The target is a PaaI family thioesterase from Paracoccaceae.

Target sequence: MTLATPPVTPPAPTPDMRGFGDYVGTRTIAIRPNWGLVELDLDAWHLNGIPTVHGGVLLTLLDHACGAALTHGSDKALGRAAVTLSLNASFVRGVTGGKIFGIGTCVKRGRSIAFCDAQVEDETGRLIAKASGSFKMMK

Starting binder sequence: MDEERRRAVAAFIRKGIIELRGEPDDEKVRANLKELLSSSEVEFTDDEIREIEKAVEKAIEKRNQ

Predicted starting complex, target first:
Amino acid sequence: MTLATPPVTPPAPTPDMRGFGDYVGTRTIAIRPNWGLVELDLDAWHLNGIPTVHGGVLLTLLDHACGAALTHGSDKALGRAAVTLSLNASFVRGVTGGKIFGIGTCVKRGRSIAFCDAQVEDETGRLIAKASGSFKMMK
Amino acid sequence: MDEERRRAVAAFIRKGIIELRGEPDDEKVRANLKELLSSSEVEFTDDEIREIEKAVEKAIEKRNQ
């Protein structure tokens, strides 16, 4: 019998949560032109049944990192102006806890569609996941 | 320092190192790190702050070689 950390209940939704990303717990740390840094503190409820971090959680972090990379400056309103059209991810390494970082880069900004790359690293810089995506820039 | 504090220090060092990738200007990296430290929920000791700054300075020196 293996001792496992008991499941932790996800935080209850609150009126100031802006959506799924806030519910998962992904947070923007830094925004620069065409670049963004996002972090997530892993809890037991982020894990699948193996356990390792759920692929959906990694996709959320990758998507948020791309969105952060599309924001100019620190104005949160600009970060809400893009809709994901495609996101293609490879999950390279499992992780069961600690802090993970999403790092996004806008590689091409067209008139209405932007293309971003993103990756997830752990606290020691090991690659956890990577993605490429396309985003519709909204007004 | 206990395990929780070690993890917090490591996470801030990682943030600072990642900041180098997004910012080629060494002085802006230093300024961004100071802002991250000042807004941190964790109250780092002076020794912990020096450790974080030293690790990031070492990374700046390495990329300038």

All structures and effects on binding described here are computational predictions, not measurements.

## Mutant 1

Q: What does R21N do to the starting binder?

A: It is predicted to be harmful. Arg21, on helix 1, forms a salt bridge with the target's Glu121, and with asparagine the binder cannot be placed reliably. The shorter, neutral side chain probably cannot replace that charge pair. The starting design remains the current lead.

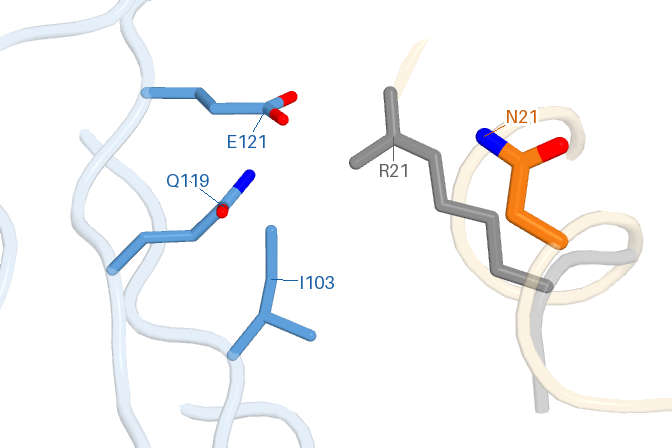
R21N near the target's Ile103, Gln119 and Glu121, with the old side chain gray, the new one orange and target residues blue. In every panel, a dashed line is a polar contact in that particular model; a bond that most other predictions lack is treated as absent in the text.

## Mutant 2

Q: How does R14Y, also on helix 1, fare?

A: The calculation disfavors it, and it is dropped. Arg14 lies against the target's Phe101 and Glu123 and hydrogen-bonds to the backbone of Glu123 and Thr124. Tyrosine leaves the binding pose uncertain, perhaps because a rigid ring fits poorly beside this target loop.

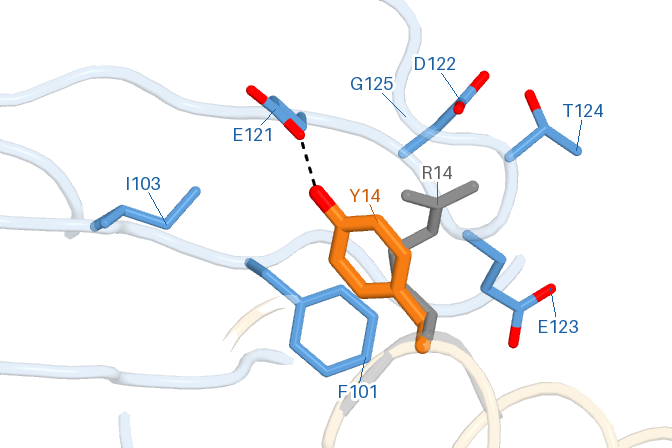
R14Y beside the target's Phe101, Glu123 and Thr124.

## Mutant 3

Q: What happens with E19M on helix 1?

A: It is predicted to be harmless but no better, so the current lead stays. Glu19's salt bridge with the target's Arg32 gives way to methionine packing against Ala30 and Arg32, plus a backbone hydrogen bond to Arg32. The binder's Glu23 also meets that arginine. These gains may offset the lost charge pair.

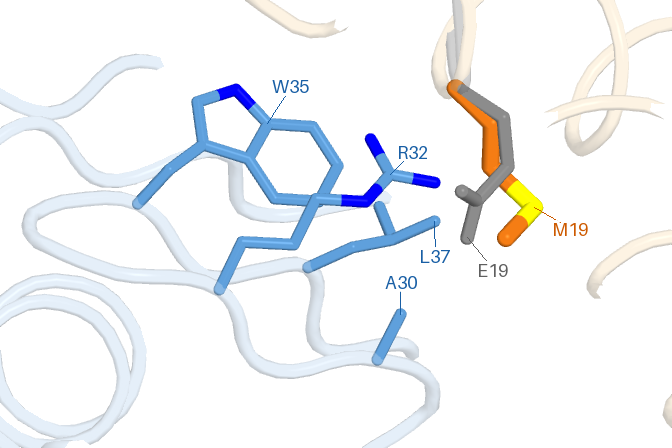
E19M with the target's Ala30, Arg32, Trp35 and Leu37.

## Mutant 4

Q: How do R7H, E19L and L36E perform together?

A: They are predicted to be helpful and become the current lead. His7 hydrogen-bonds to the target's Glu123, replacing a salt bridge. Leu19 gives up the Arg32 salt bridge for a backbone hydrogen bond and nestles against the target's Trp35 and Leu37, plausibly a good nonpolar match. On helix 2, Glu36 loses leucine's faint contact with the target's Ile29.

Elsewhere, the binder's Arg14 gains contact with Gly125, and its Lys15 loses a salt bridge with Glu39. No single substitution can be credited.

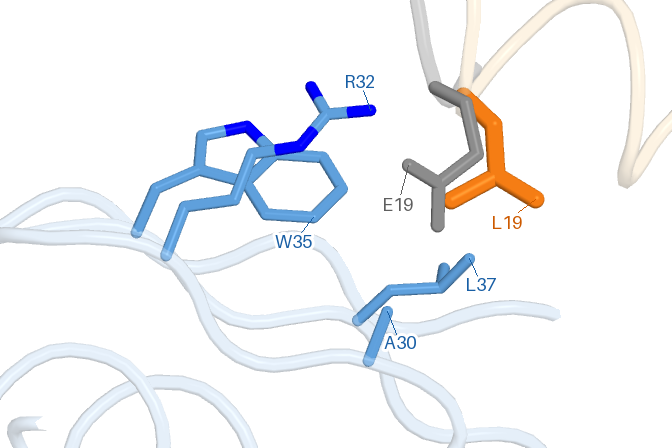
E19L with the target's Ala30, Arg32, Trp35 and Leu37.

## Mutant 5

Q: What is the effect of R14Q?

A: The calculation favors it, and it is carried forward. Gln14 gives up arginine's backbone hydrogen bonds to the target loop, but still rests against Phe101 and Glu123 and hydrogen-bonds to Glu121. A modestly sized, flexible polar side chain seems to fit here better than arginine or tyrosine.

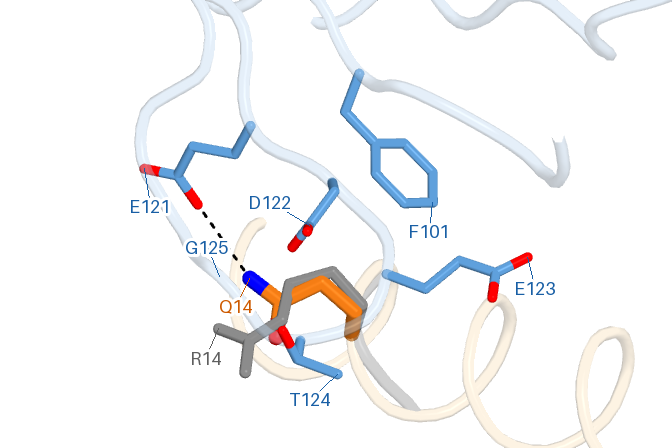
R14Q near the target's Phe101, Glu121 and Glu123.

## Mutant 6

Q: What about E23F, in the loop after helix 1?

A: This substitution is predicted to be helpful and joins the current lead. Glu23 only grazes the target's Arg32, whereas Phe23 settles against Ala30, Arg32 and Trp35. The ring probably helps by covering nonpolar surface, including the stem of the arginine.

The binder's Gly22 gains a backbone hydrogen bond to Arg32 as Leu19 loses its own. The target's Arg27 now pairs with the binder's Glu36, though it also sits near the like-charged Lys15.

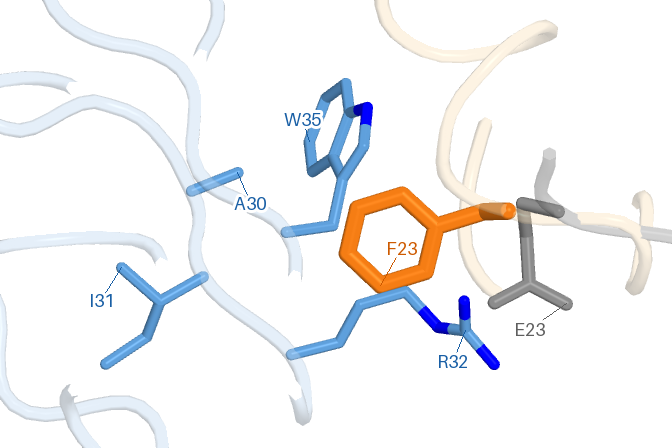
E23F with the target's Ala30, Arg32 and Trp35.

## Mutant 7

Q: Where do A10M, A11E and N32S take the design?

A: The calculation strongly disfavors the set, which is discarded. Ala11 sits against the target's Lys99 and Glu123. Glu11 forms a salt bridge with Lys99 but brings its charge close to Asp41 and Glu123, so repulsion may contribute. Met10 loses a light contact with the target's Glu123, and Ser32 loses those with Ile29 and Ala30. Any of the three could be responsible.

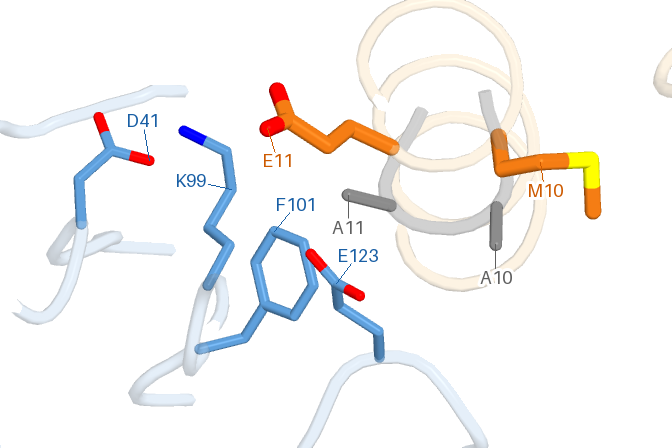
A11E and A10M near the target's Asp41, Lys99 and Glu123.

## Mutant 8

Q: What comes of combining A11S, I18L, L19I and F23W?

A: The combination is predicted to be very harmful and is not kept. Ser11 hydrogen-bonds to the target's Glu123 but leaves Lys99. Leu18 retains the target's Leu37, Phe101 and Ile103 while losing Trp35. Ile19 shifts from Leu37 to Ile29, and Trp23 keeps phenylalanine's partners. Several small changes in shape may add up to a poor fit, but none is isolated.

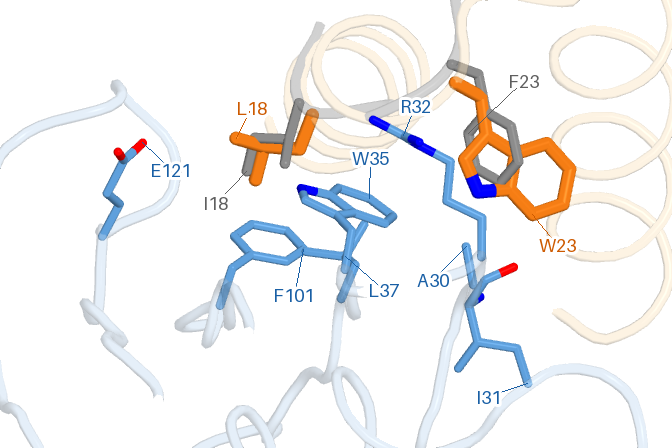
I18L and F23W with the target's Arg32, Trp35, Leu37 and Phe101.

## Mutant 9

Q: How does K15L on helix 1 compare with the current lead?

A: It is strongly disfavored by the calculation, so lysine stays. In the current lead, Lys15 again pairs with the target's Glu39 and touches Ile29 and Phe101, despite the nearby positive charges of Arg27 and Lys99. Leu15 contacts Leu37 and Phe101 instead, and the binder's Phe12 meets Lys99. A bulky nonpolar group may suit this partly charged spot poorly, or losing Ile29 may matter.

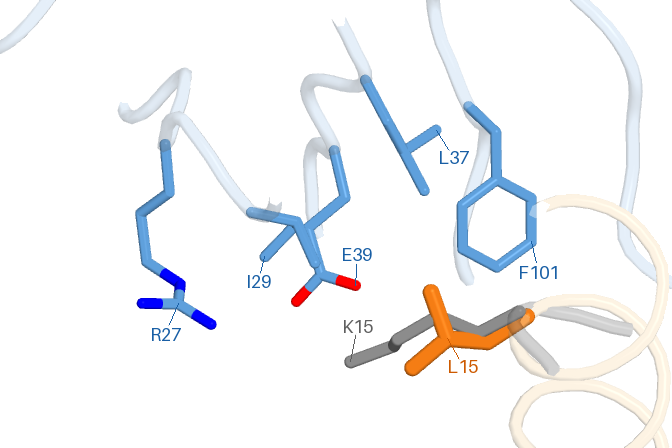
K15L among the target's Arg27, Ile29, Leu37, Glu39 and Phe101.

## Mutant 10

Q: What follows from Q14R, R21G, F23V and E36A?

A: They are predicted to be very harmful and are set aside. No dependable pose emerges. The mutant removes the side chains that pair with the target's Glu121 and Arg27, takes the ring away from Trp35, and undoes the favored R14Q. These losses probably compound, though their shares are unknown.

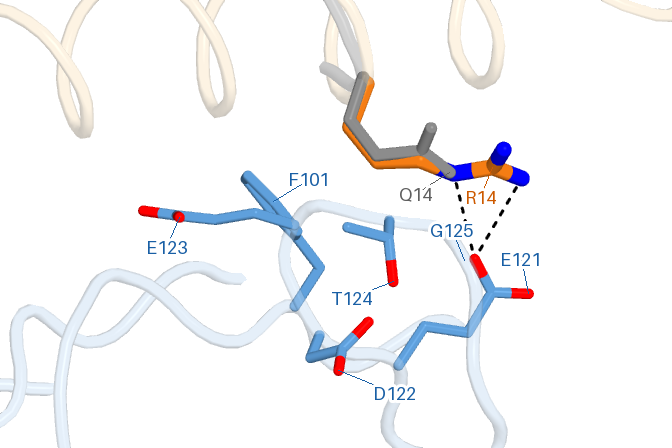
Q14R beside the target's Phe101, Glu121 and Glu123.

## Mutant 11

Q: How is the set A10Q, K15T, I18L and E27D judged?

A: The calculation favors it, making it the current lead. Where alanine only brushes the target's Glu123, Gln10 leans on it and hydrogen-bonds to its backbone. Thr15 keeps contact with the target's Ile29 and sheds lysine's other interactions, both attractive and repulsive. Leu18 again holds Leu37, Phe101 and Ile103 without Trp35. Position 27, on helix 2, stays clear of the target.

Credit cannot be divided, but the Glu39 salt bridge appears dispensable, and I18L is tolerated in this company.

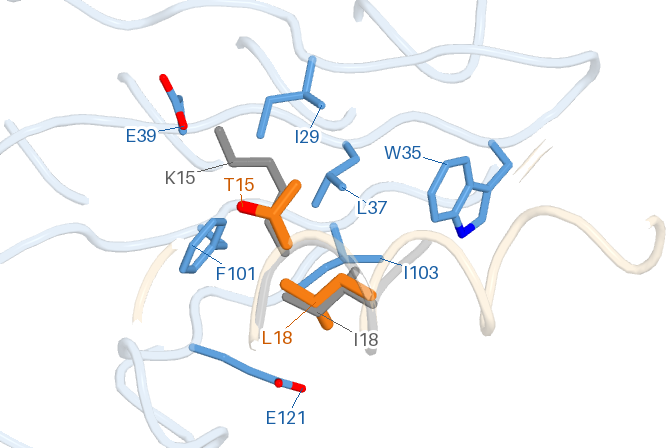
I18L and K15T with the target's Ile29, Leu37, Glu39, Phe101 and Ile103.

## Mutant 12

Q: What does A11M do on its own?

A: It is predicted to be very harmful, and alanine is retained. Met11 still touches the target's Lys99 but loses Glu123, and the binder's Gln10 loses its hydrogen bond to that residue's backbone. A larger side chain may push helix 1 away from the loop, consistent with the disfavored mutants carrying glutamate or serine here.

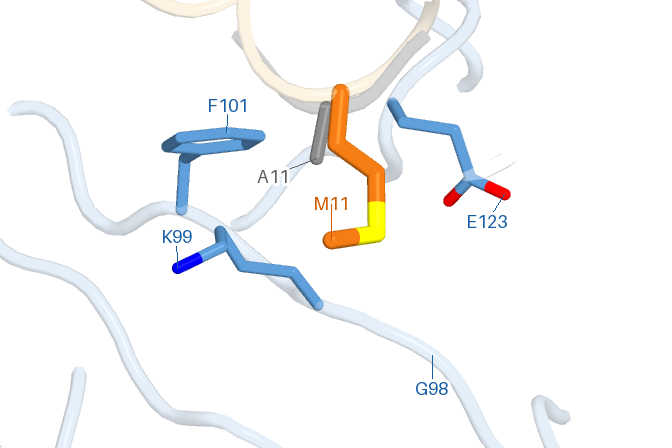
A11M near the target's Lys99, Phe101 and Glu123.

## Mutant 13

Q: And N32L, on helix 2?

A: Favored by the calculation, it enters the current lead. Asn32 skims the target's Ile29 and Ala30, and Leu32 skims only Ala30, so the contacts do not explain the gain. Leucine's greater tendency to form helices is one possibility.

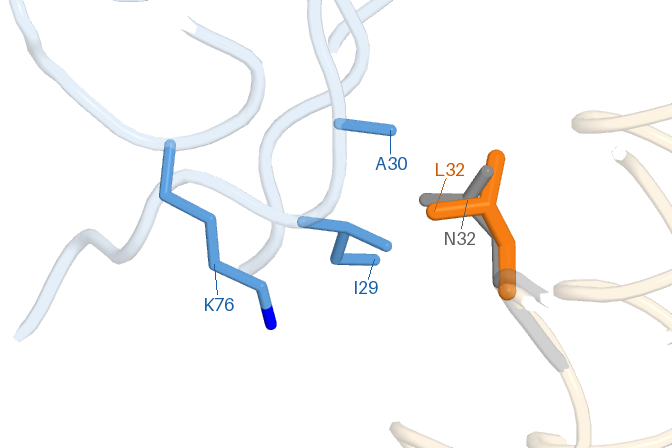
N32L near the target's Ile29 and Ala30.

## Mutant 14

Q: What is the outcome of Q14P, L19A and L32F?

A: The trio is predicted to be very harmful and is rejected. The binder's position becomes uncertain. Proline likely disrupts helix 1 where Gln14 meets the target's Phe101 and Glu123, and alanine removes most of the side chain that reaches Leu37. Phe32 replaces a marginal contact, and its part is unknown.

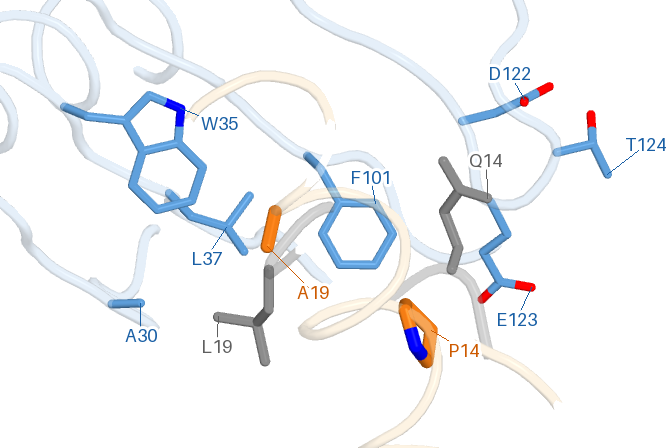
Q14P and L19A with the target's Leu37, Phe101 and Glu123.

## Mutant 15

Q: How do I17K, K28E, E35G and E41K fare as a group?

A: They are predicted to be helpful, and all four are kept. None of these binder positions has a lasting target contact beforehand, and afterward only Glu28, on helix 2, lightly touches the target's Arg32. Charge attraction there could contribute, but the contacts leave the gain largely unexplained.

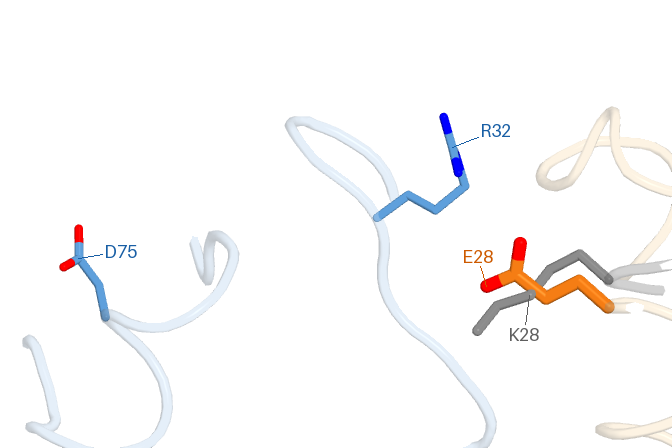
K28E near the target's Arg32 and Asp75.

## Mutant 16

Q: What does L19Q do?

A: The calculation strongly disfavors it, so leucine stays. Leu19 rests on the target's Leu37, while Gln19 only brushes Ile29, Trp35 and Leu37. Further along the helix, the binder's His7 and Gln10 lose their hydrogen bonds to Glu123. Glutamine seems to offer neither the packing of leucine or methionine nor the salt bridge of glutamate.

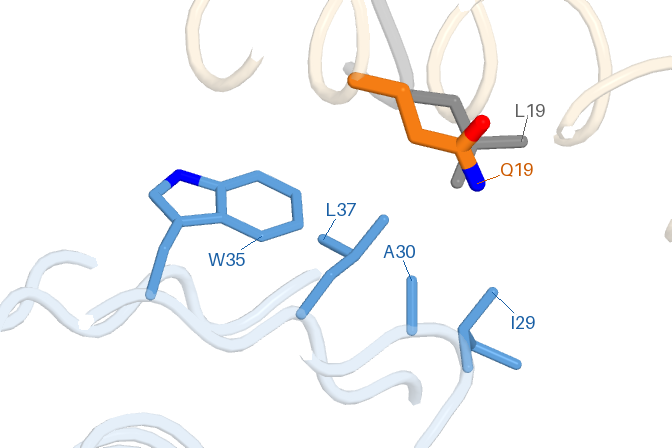
L19Q with the target's Ile29, Trp35 and Leu37.

## What the target wants

The best design is mutant 15, which is strongly favored over the start and has a confidently predicted interface.

Final binder sequence: MDEERRHAVQAFIQTGKLLLRGFPDDDEVRALLKGELSSSKVEFTDDEIREIEKAVEKAIEKRNQ

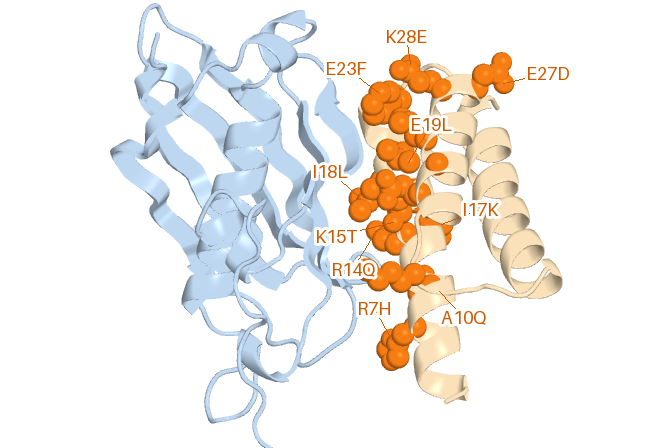
The final complex, with the target pale blue, the binder pale orange and side chains that differ from the start as orange spheres.

The predictions favor a binder that lays nonpolar side chains across the target's strands: Leu18 on Leu37, Phe101 and Ile103, Leu19 on Leu37, and the Phe23 ring on Ala30, Arg32 and Trp35. The binder's small Thr15 meets Ile29, and its Gly22 backbone hydrogen-bonds to Arg32.

Around this core, they favor polar residues. The binder's His7, Gln10 and Gln14 gather at the target's Glu123, with tiny Ala11 fitting between that residue and Lys99. The binder's Arg21 and Glu36 form salt bridges with the target's Glu121 and Arg27. Support for positions 7, 10, 18 and 36 comes only from combined substitutions.

The calculations advise against enlarging binder position 11, placing tyrosine at 14, leucine at 15 or glutamine at 19, and replacing Arg21 with a short, neutral residue.